How do you hold on to a surface made mostly of charged and polar side chains? Water already serves such groups well, and here acids and bases sit side by side, with a couple of tyrosines among them. That was the problem posed by this site on the bacteriocin fulvocin C-related protein from an unclassified Alistipes.

The target sequence was: MKKFYLFYGLIISLSMFSCAKEESYSCNKEVDAWVKEHLDEVRSMTRSEWNELDPAVSRACYIAFTPQQKARFWDLKMQQVLALEWTEAERTHIAELRSFIRSNPYIFEPEKLYSDELYDKFDRFMYEWNEKAQSELGWSKQLVGAIAASGYDIVNKTGTARIGGQTDFSPGWGNKIPDCNCNKNHDFCDGNTICTDDPCTESYHGCGWVWTQKCDGLCGMK

The starting design, a 64-residue minibinder, was: SPLESSNWAEAVDKMNEAEFQAFLAELREDGRKTGNVKKAESRVKDLERHFRIKEEELARKGLR

Backbone model:
Amino acid sequence: MKKFYLFYGLIISLSMFSCAKEESYSCNKEVDAWVKEHLDEVRSMTRSEWNELDPAVSRACYIAFTPQQKARFWDLKMQQVLALEWTEAERTHIAELRSFIRSNPYIFEPEKLYSDELYDKFDRFMYEWNEKAQSELGWSKQLVGAIAASGYDIVNKTGTARIGGQTDFSPGWGNKIPDCNCNKNHDFCDGNTICTDDPCTESYHGCGWVWTQKCDGLCGMK
Amino acid sequence: SPLESSNWAEAVDKMNEAEFQAFLAELREDGRKTGNVKKAESRVKDLERHFRIKEEELARKGLR
Repeated sequence: MKKFYLFYGLIISLSMFSCAKEESYSCNKEVDAWVKEHLDEVRSMTRSEWNELDPAVSRACYIAFTPQQKARFWDLKMQQVLALEWTEAERTHIAELRSFIRSNPYIFEPEKLYSDELYDKFDRFMYEWNEKAQSELGWSKQLVGAIAASGYDIVNKTGTARIGGQTDFSPGWGNKIPDCNCNKNHDFCDGNTICTDDPCTESYHGCGWVWTQKCDGLCGMK
Repeated sequence: SPLESSNWAEAVDKMNEAEFQAFLAELREDGRKTGNVKKAESRVKDLERHFRIKEEELARKGLR
């Protein structure tokens, strides 16, 4: 079976410098350091390989992906979703989202790369897509979120996620303030959790629709 | 209070203009009180876009 053993066994030389600002992929210093040490491997990682990551690092790896890698990631996510058994109307609706993603790769670019008009285009598409999903197809919010607001594979039409295997990654105890993992405006937290305002370190993307929206909240029990 | 809603976009979908502006005022005030002014303004911008899109969709359907 193919594994991420290259991922664990590779040693990346530490860089020498720098007082310059670097991007951060997680507020957990051990996770951030791990991603930085393996950055070349992360930026060549396939979605299949990503699915095998320890959840402790999978979102940080996604944050480090290139825009092209994110676009391919979501195209392959939609392909995986389409492999489940859908009615014709349901299949068409998923294909509309996939087509939008293929035609609008700007949604994976840094905020400074697109205008208010492009923000409106994406938000209007997702509003209408979500309205139809619930009103015409009868999809639950959980299923909508599992398809369009989570990068993990789903195993059934109730939106159950397939979380990858465990790795031998064992970070020390983390920061006192975790990474935010949800968008308060578009809350797609799992199960009985909600997106709370508990203290967390924000990121400019990786949450909400197609993981293009900011992370500014933390999933927690109500 | 709408601030305690689990999903602000869903709460905003049910608001008229007056209710929405009152909610934004509460959100801005909460940001000032908690020292999160930039976070609050970022959220307001996104909610304003969402409310506008919702109102346009309702108008297009003849529901508002």

The binder's third helix ran from target loops around Asp216 to a target helix bearing Tyr127, while its N-terminal end met the target loop around Asn185. All the structures and outcomes you will see are model predictions, and none has been checked by experiment.

We began with E56S, in the third helix, where the glutamate formed a salt bridge with the target's Arg124. The variant ranked far lower than the starting design. No reliable pose emerged, plausibly because a short, neutral serine could not replace that charge pair.

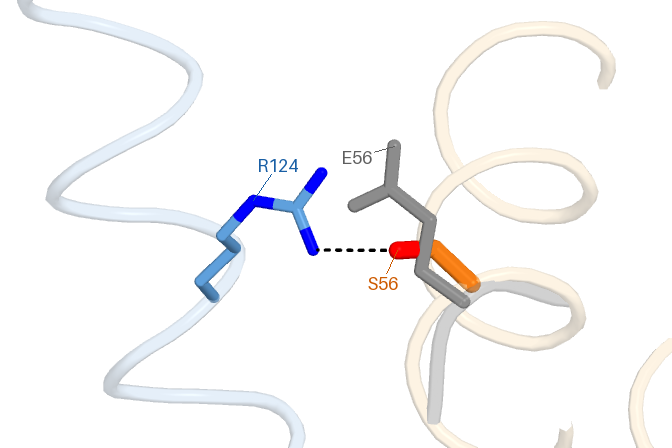
E56S near target Arg124, with the old side chain in gray, the new one in orange and target residues in blue. Only one of the repeated predictions is pictured each time, with dashes for its possible hydrogen bonds; the description keeps to bonds found in a majority of the models.

Next came K54R, in the same helix, where lysine lay against the target's Tyr127. This was computed to be unfavorable. Arginine kept that contact, while binder Arg49 gained a salt bridge to target Asp116 and stopped packing against Asp120. Perhaps the broader charged head fitted less well, but the contacts gave no clear cause.

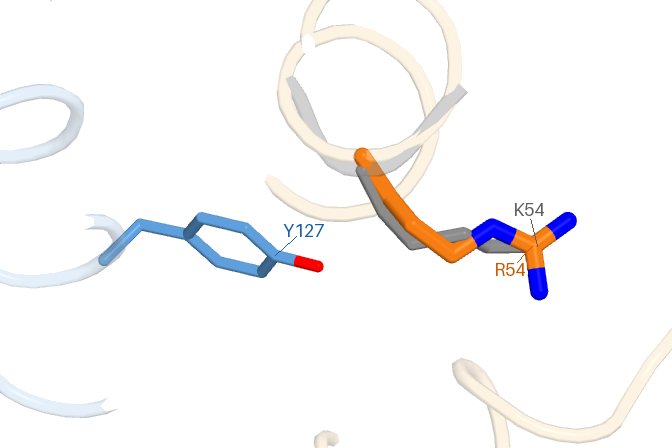
K54R beside target Tyr127.

L47E changed a third-helix leucine that rested on the target's Asn185. It ranked much lower, and the binder could not be placed with confidence. A carboxylate probably paid too much to shed its water where a nonpolar side chain had sat.

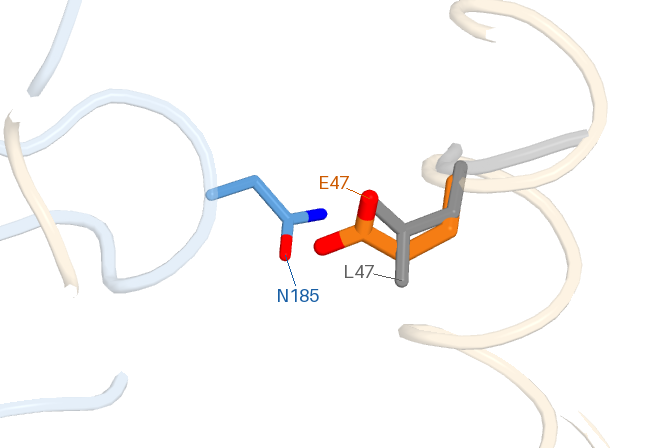
L47E, overlaid on the earlier pose, with target Asn185.

The following round paired L3R/K54F. Leu3, in the binder's N-terminal loop, only grazed target Lys184, and Lys54 leaned on target Tyr127. Together they ranked lower. Neither new side chain held a steady contact, and several neighboring contacts shifted. Losing the tyrosine contact may have mattered, though we could not apportion the cost.

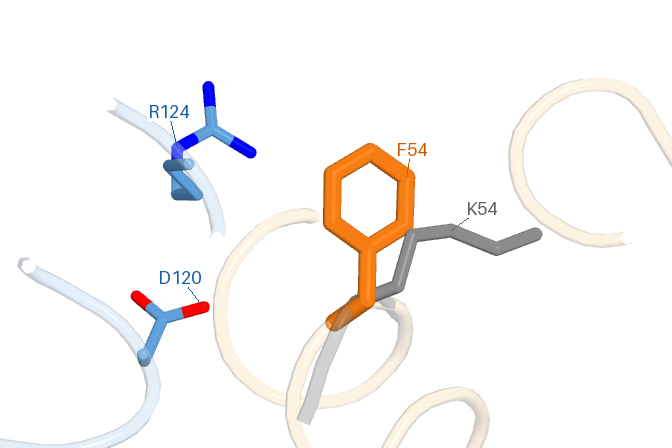
K54F near target Asp120 and Arg124, with the old binder overlaid on the new pose.

I53A shortened a third-helix isoleucine nestled against the target's Asp123, Arg124 and Tyr127. The replacement was computed to be strongly unfavorable, leaving no dependable pose. A lone methyl group presumably could not fill the space between the aromatic ring and the stems of those charged residues.

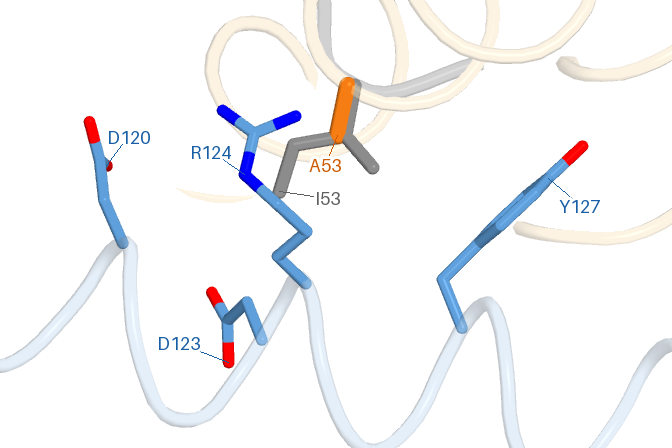
I53A, overlaid on the earlier pose, with target Asp120, Asp123, Arg124 and Tyr127.

With L3I we returned to the loop leucine that brushed target Lys184. The ranking was essentially unchanged, and the starting design stayed in place. Isoleucine made no lasting contact, suggesting that this position contributed little to the interface.

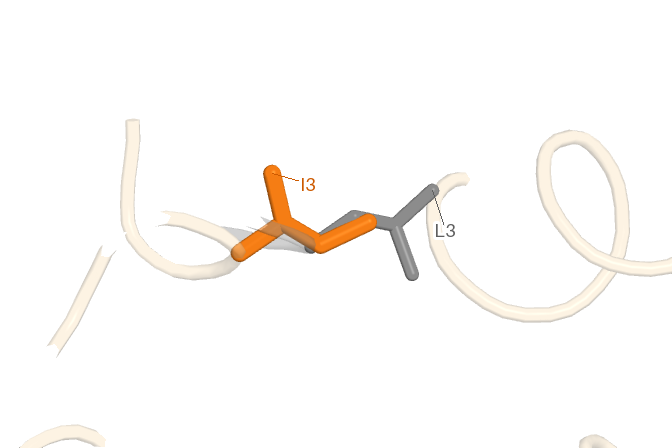
L3I, with no target residue near enough to be drawn.

Then came R49K. This third-helix arginine lay across the target's Tyr119, Asp120 and Asp123, forming a salt bridge with the last. Lysine ranked far lower and yielded no trustworthy pose. Since the charge was preserved, the likely loss was arginine's flat guanidinium group, which can both pack and donate hydrogen bonds in several directions.

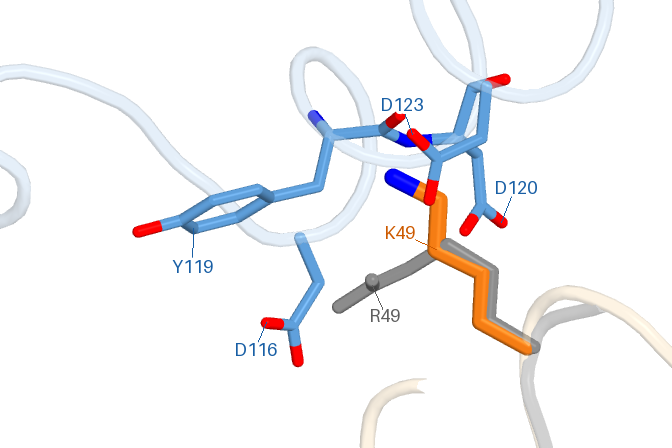
R49K, overlaid on the earlier pose, with target Asp116, Tyr119, Asp120 and Asp123.

L47V revisited the leucine on target Asn185. It was computed to be about neutral and was not kept. Valine scarcely reached Asn185, but binder Ala9 now packed there. Set beside the glutamate result, this suggested that nonpolar character mattered more than size.

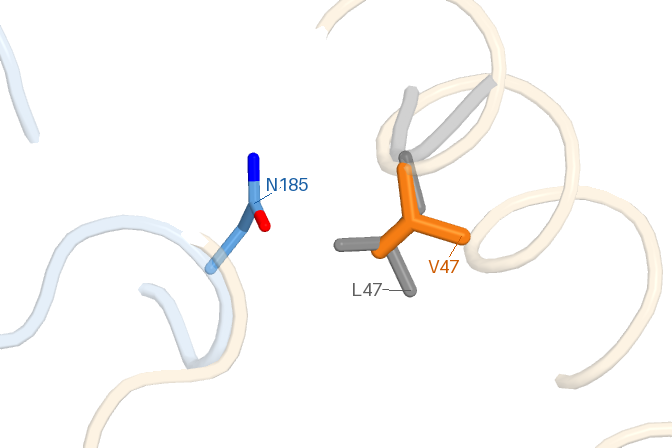
L47V beside target Asn185.

The next round combined N7G/K54M. Asn7, just before the binder's first helix, packed against target Asp187 and hydrogen-bonded to its backbone, while Lys54 lay on target Tyr127. The pair ranked higher and became the best design so far.

Gly7 now made a backbone-to-backbone hydrogen bond with target Lys184, and binder Trp8 gained such bonds with Lys184 and Asn185. Met54 kept the tyrosine contact. Glycine's flexibility may have let the backbones meet, and methionine offered a pliable, uncharged partner for the ring, but neither replacement was tried alone.

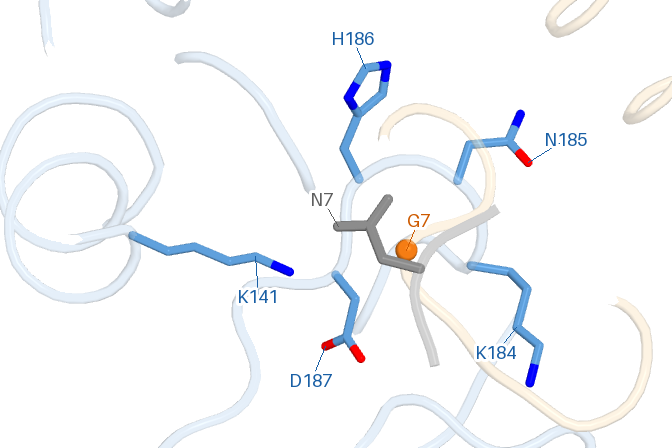
N7G with target Lys141, Lys184, Asn185, His186 and Asp187.

On that background came G7D/R52F. Gly7 had its backbone bond to target Lys184; Arg52, in the third helix, formed a salt bridge with target Asp120 while sitting near the like-charged Arg124. This combination was computed to be highly unfavorable, with no convincing pose. Either a constrained loop or the missing salt bridge could have been responsible.

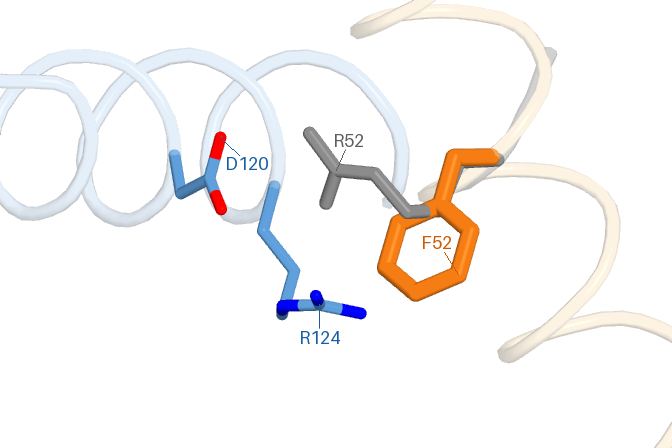
R52F, overlaid on the earlier pose, with target Asp120 and Arg124.

R52G changed only that arginine, the partner of target Asp120. It ranked far below the best design so far. Glycine made no steady contact, so the salt bridge seemed worth more than any repulsion from target Arg124, although glycine could also have weakened the helix.

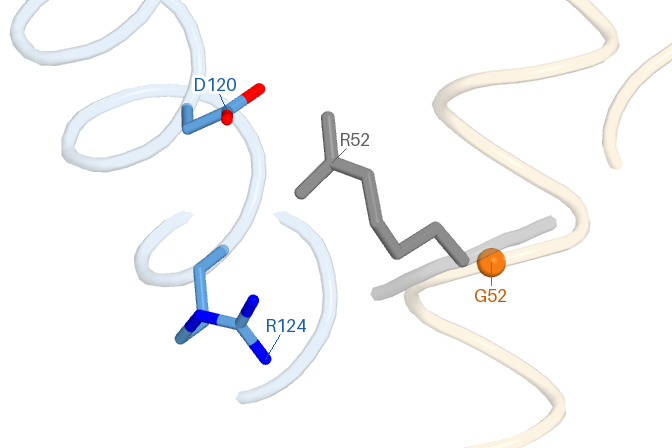
R52G near target Asp120 and Arg124.

I53F put an aromatic ring where isoleucine met the target's Asp123, Arg124 and Tyr127. The result ranked much lower, without a well-defined pose. With both alanine and phenylalanine faring badly, the space appeared to call for a particular size and shape.

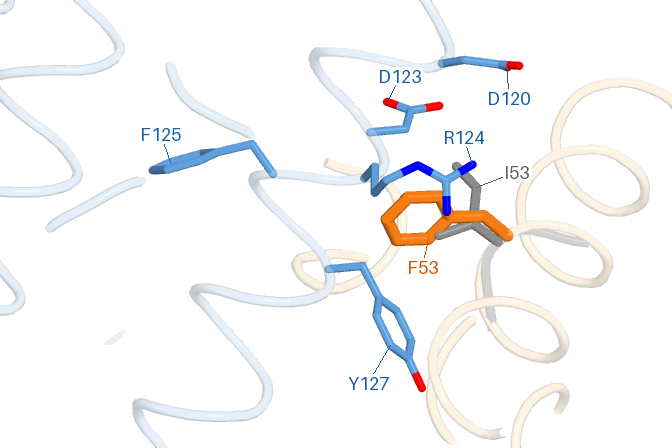
I53F, overlaid on the earlier pose, with target Asp120, Asp123, Arg124, Phe125 and Tyr127.

S42T added a methyl group to a third-helix serine that hydrogen-bonded to the target's Lys214. It was computed to be favorable and was carried forward. Yet threonine lost that bond and only skimmed the lysine, so the contacts did not explain the gain.

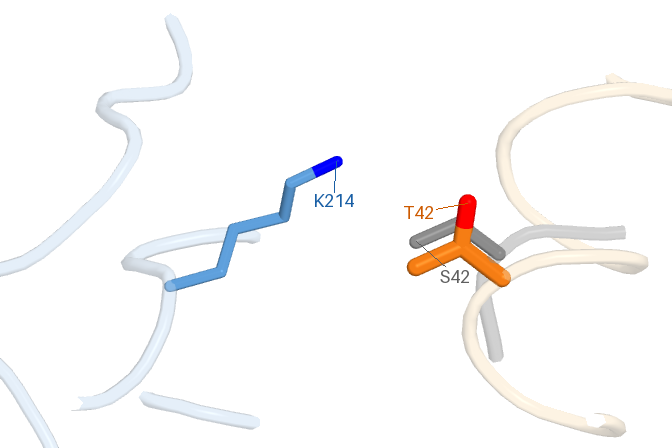
S42T beside target Lys214.

In the first helix, D13Q replaced an aspartate that just reached target Tyr127. It ranked about level with the best design so far and was set aside. Glutamine packed on Tyr127 and hydrogen-bonded to target Glu131, but binder Arg60 lost a salt bridge to target Glu128, among other shifts. Gains and losses may have canceled.

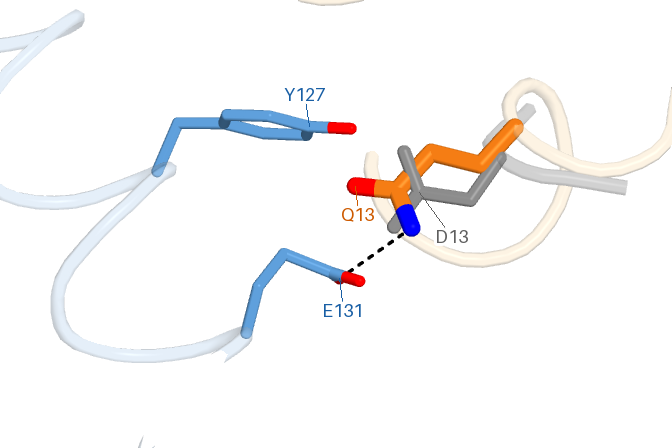
D13Q with target Tyr127 and Glu131.

W8Y changed the tryptophan at the start of the first helix, which packed on target Lys184 and shared a backbone hydrogen bond with Asn185. This variant ranked higher and was kept. Tyrosine packed against both target residues and made backbone bonds with both, while binder Arg43 also packed on Asn185 and binder Ser6 lost several contacts. The smaller ring may have settled more closely against the target loop.

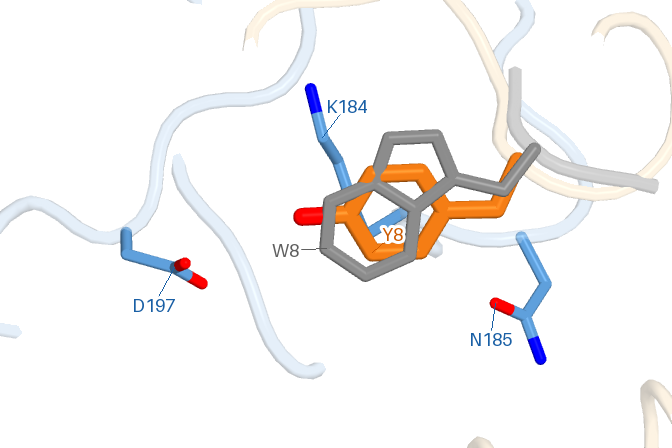
W8Y with target Lys184, Asn185 and Asp197.

The best design overall thus carried N7G/W8Y/S42T/K54M. It ranked far higher than the start, and its interface was predicted with confidence.

Its sequence was: SPLESSGYAEAVDKMNEAEFQAFLAELREDGRKTGNVKKAETRVKDLERHFRIMEEELARKGLR

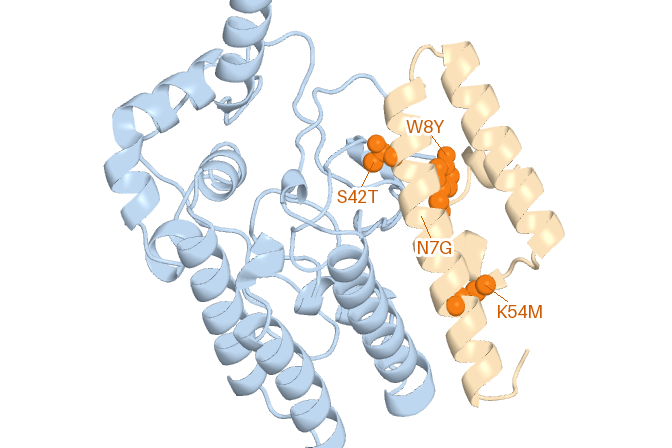
The final complex, with the target in pale blue, the binder in pale orange and the side chains that differ from the start as orange spheres.

So what did this target want? The predictions favored a third helix with well-matched charges: Arg49 facing target Asp123, Arg52 facing Asp120 and Glu56 facing Arg124. Among them, they favored a medium-sized, branched Ile53 against target Tyr127, and a nonpolar leucine or valine at binder position 47 by target Asn185. Binder Lys39, Arg43 and Glu10 supplied further salt bridges, to target Glu202, Asp197 with Asp216, and Lys141, respectively, but were never varied.

At the target's Lys184 and Asn185, the predictions favored backbone hydrogen bonds and a tyrosine at binder position 8. Gly7 and Met54 were favored as a pair, and Thr42 for reasons that remained unclear, while the changes tried singly at binder positions 3 and 13 made little difference. The things to avoid, by these predictions, were removing the charges at 52 or 56, substituting lysine at 49 or arginine at 54, placing an acid at 47, and making the side chain at 53 much smaller or bulkier.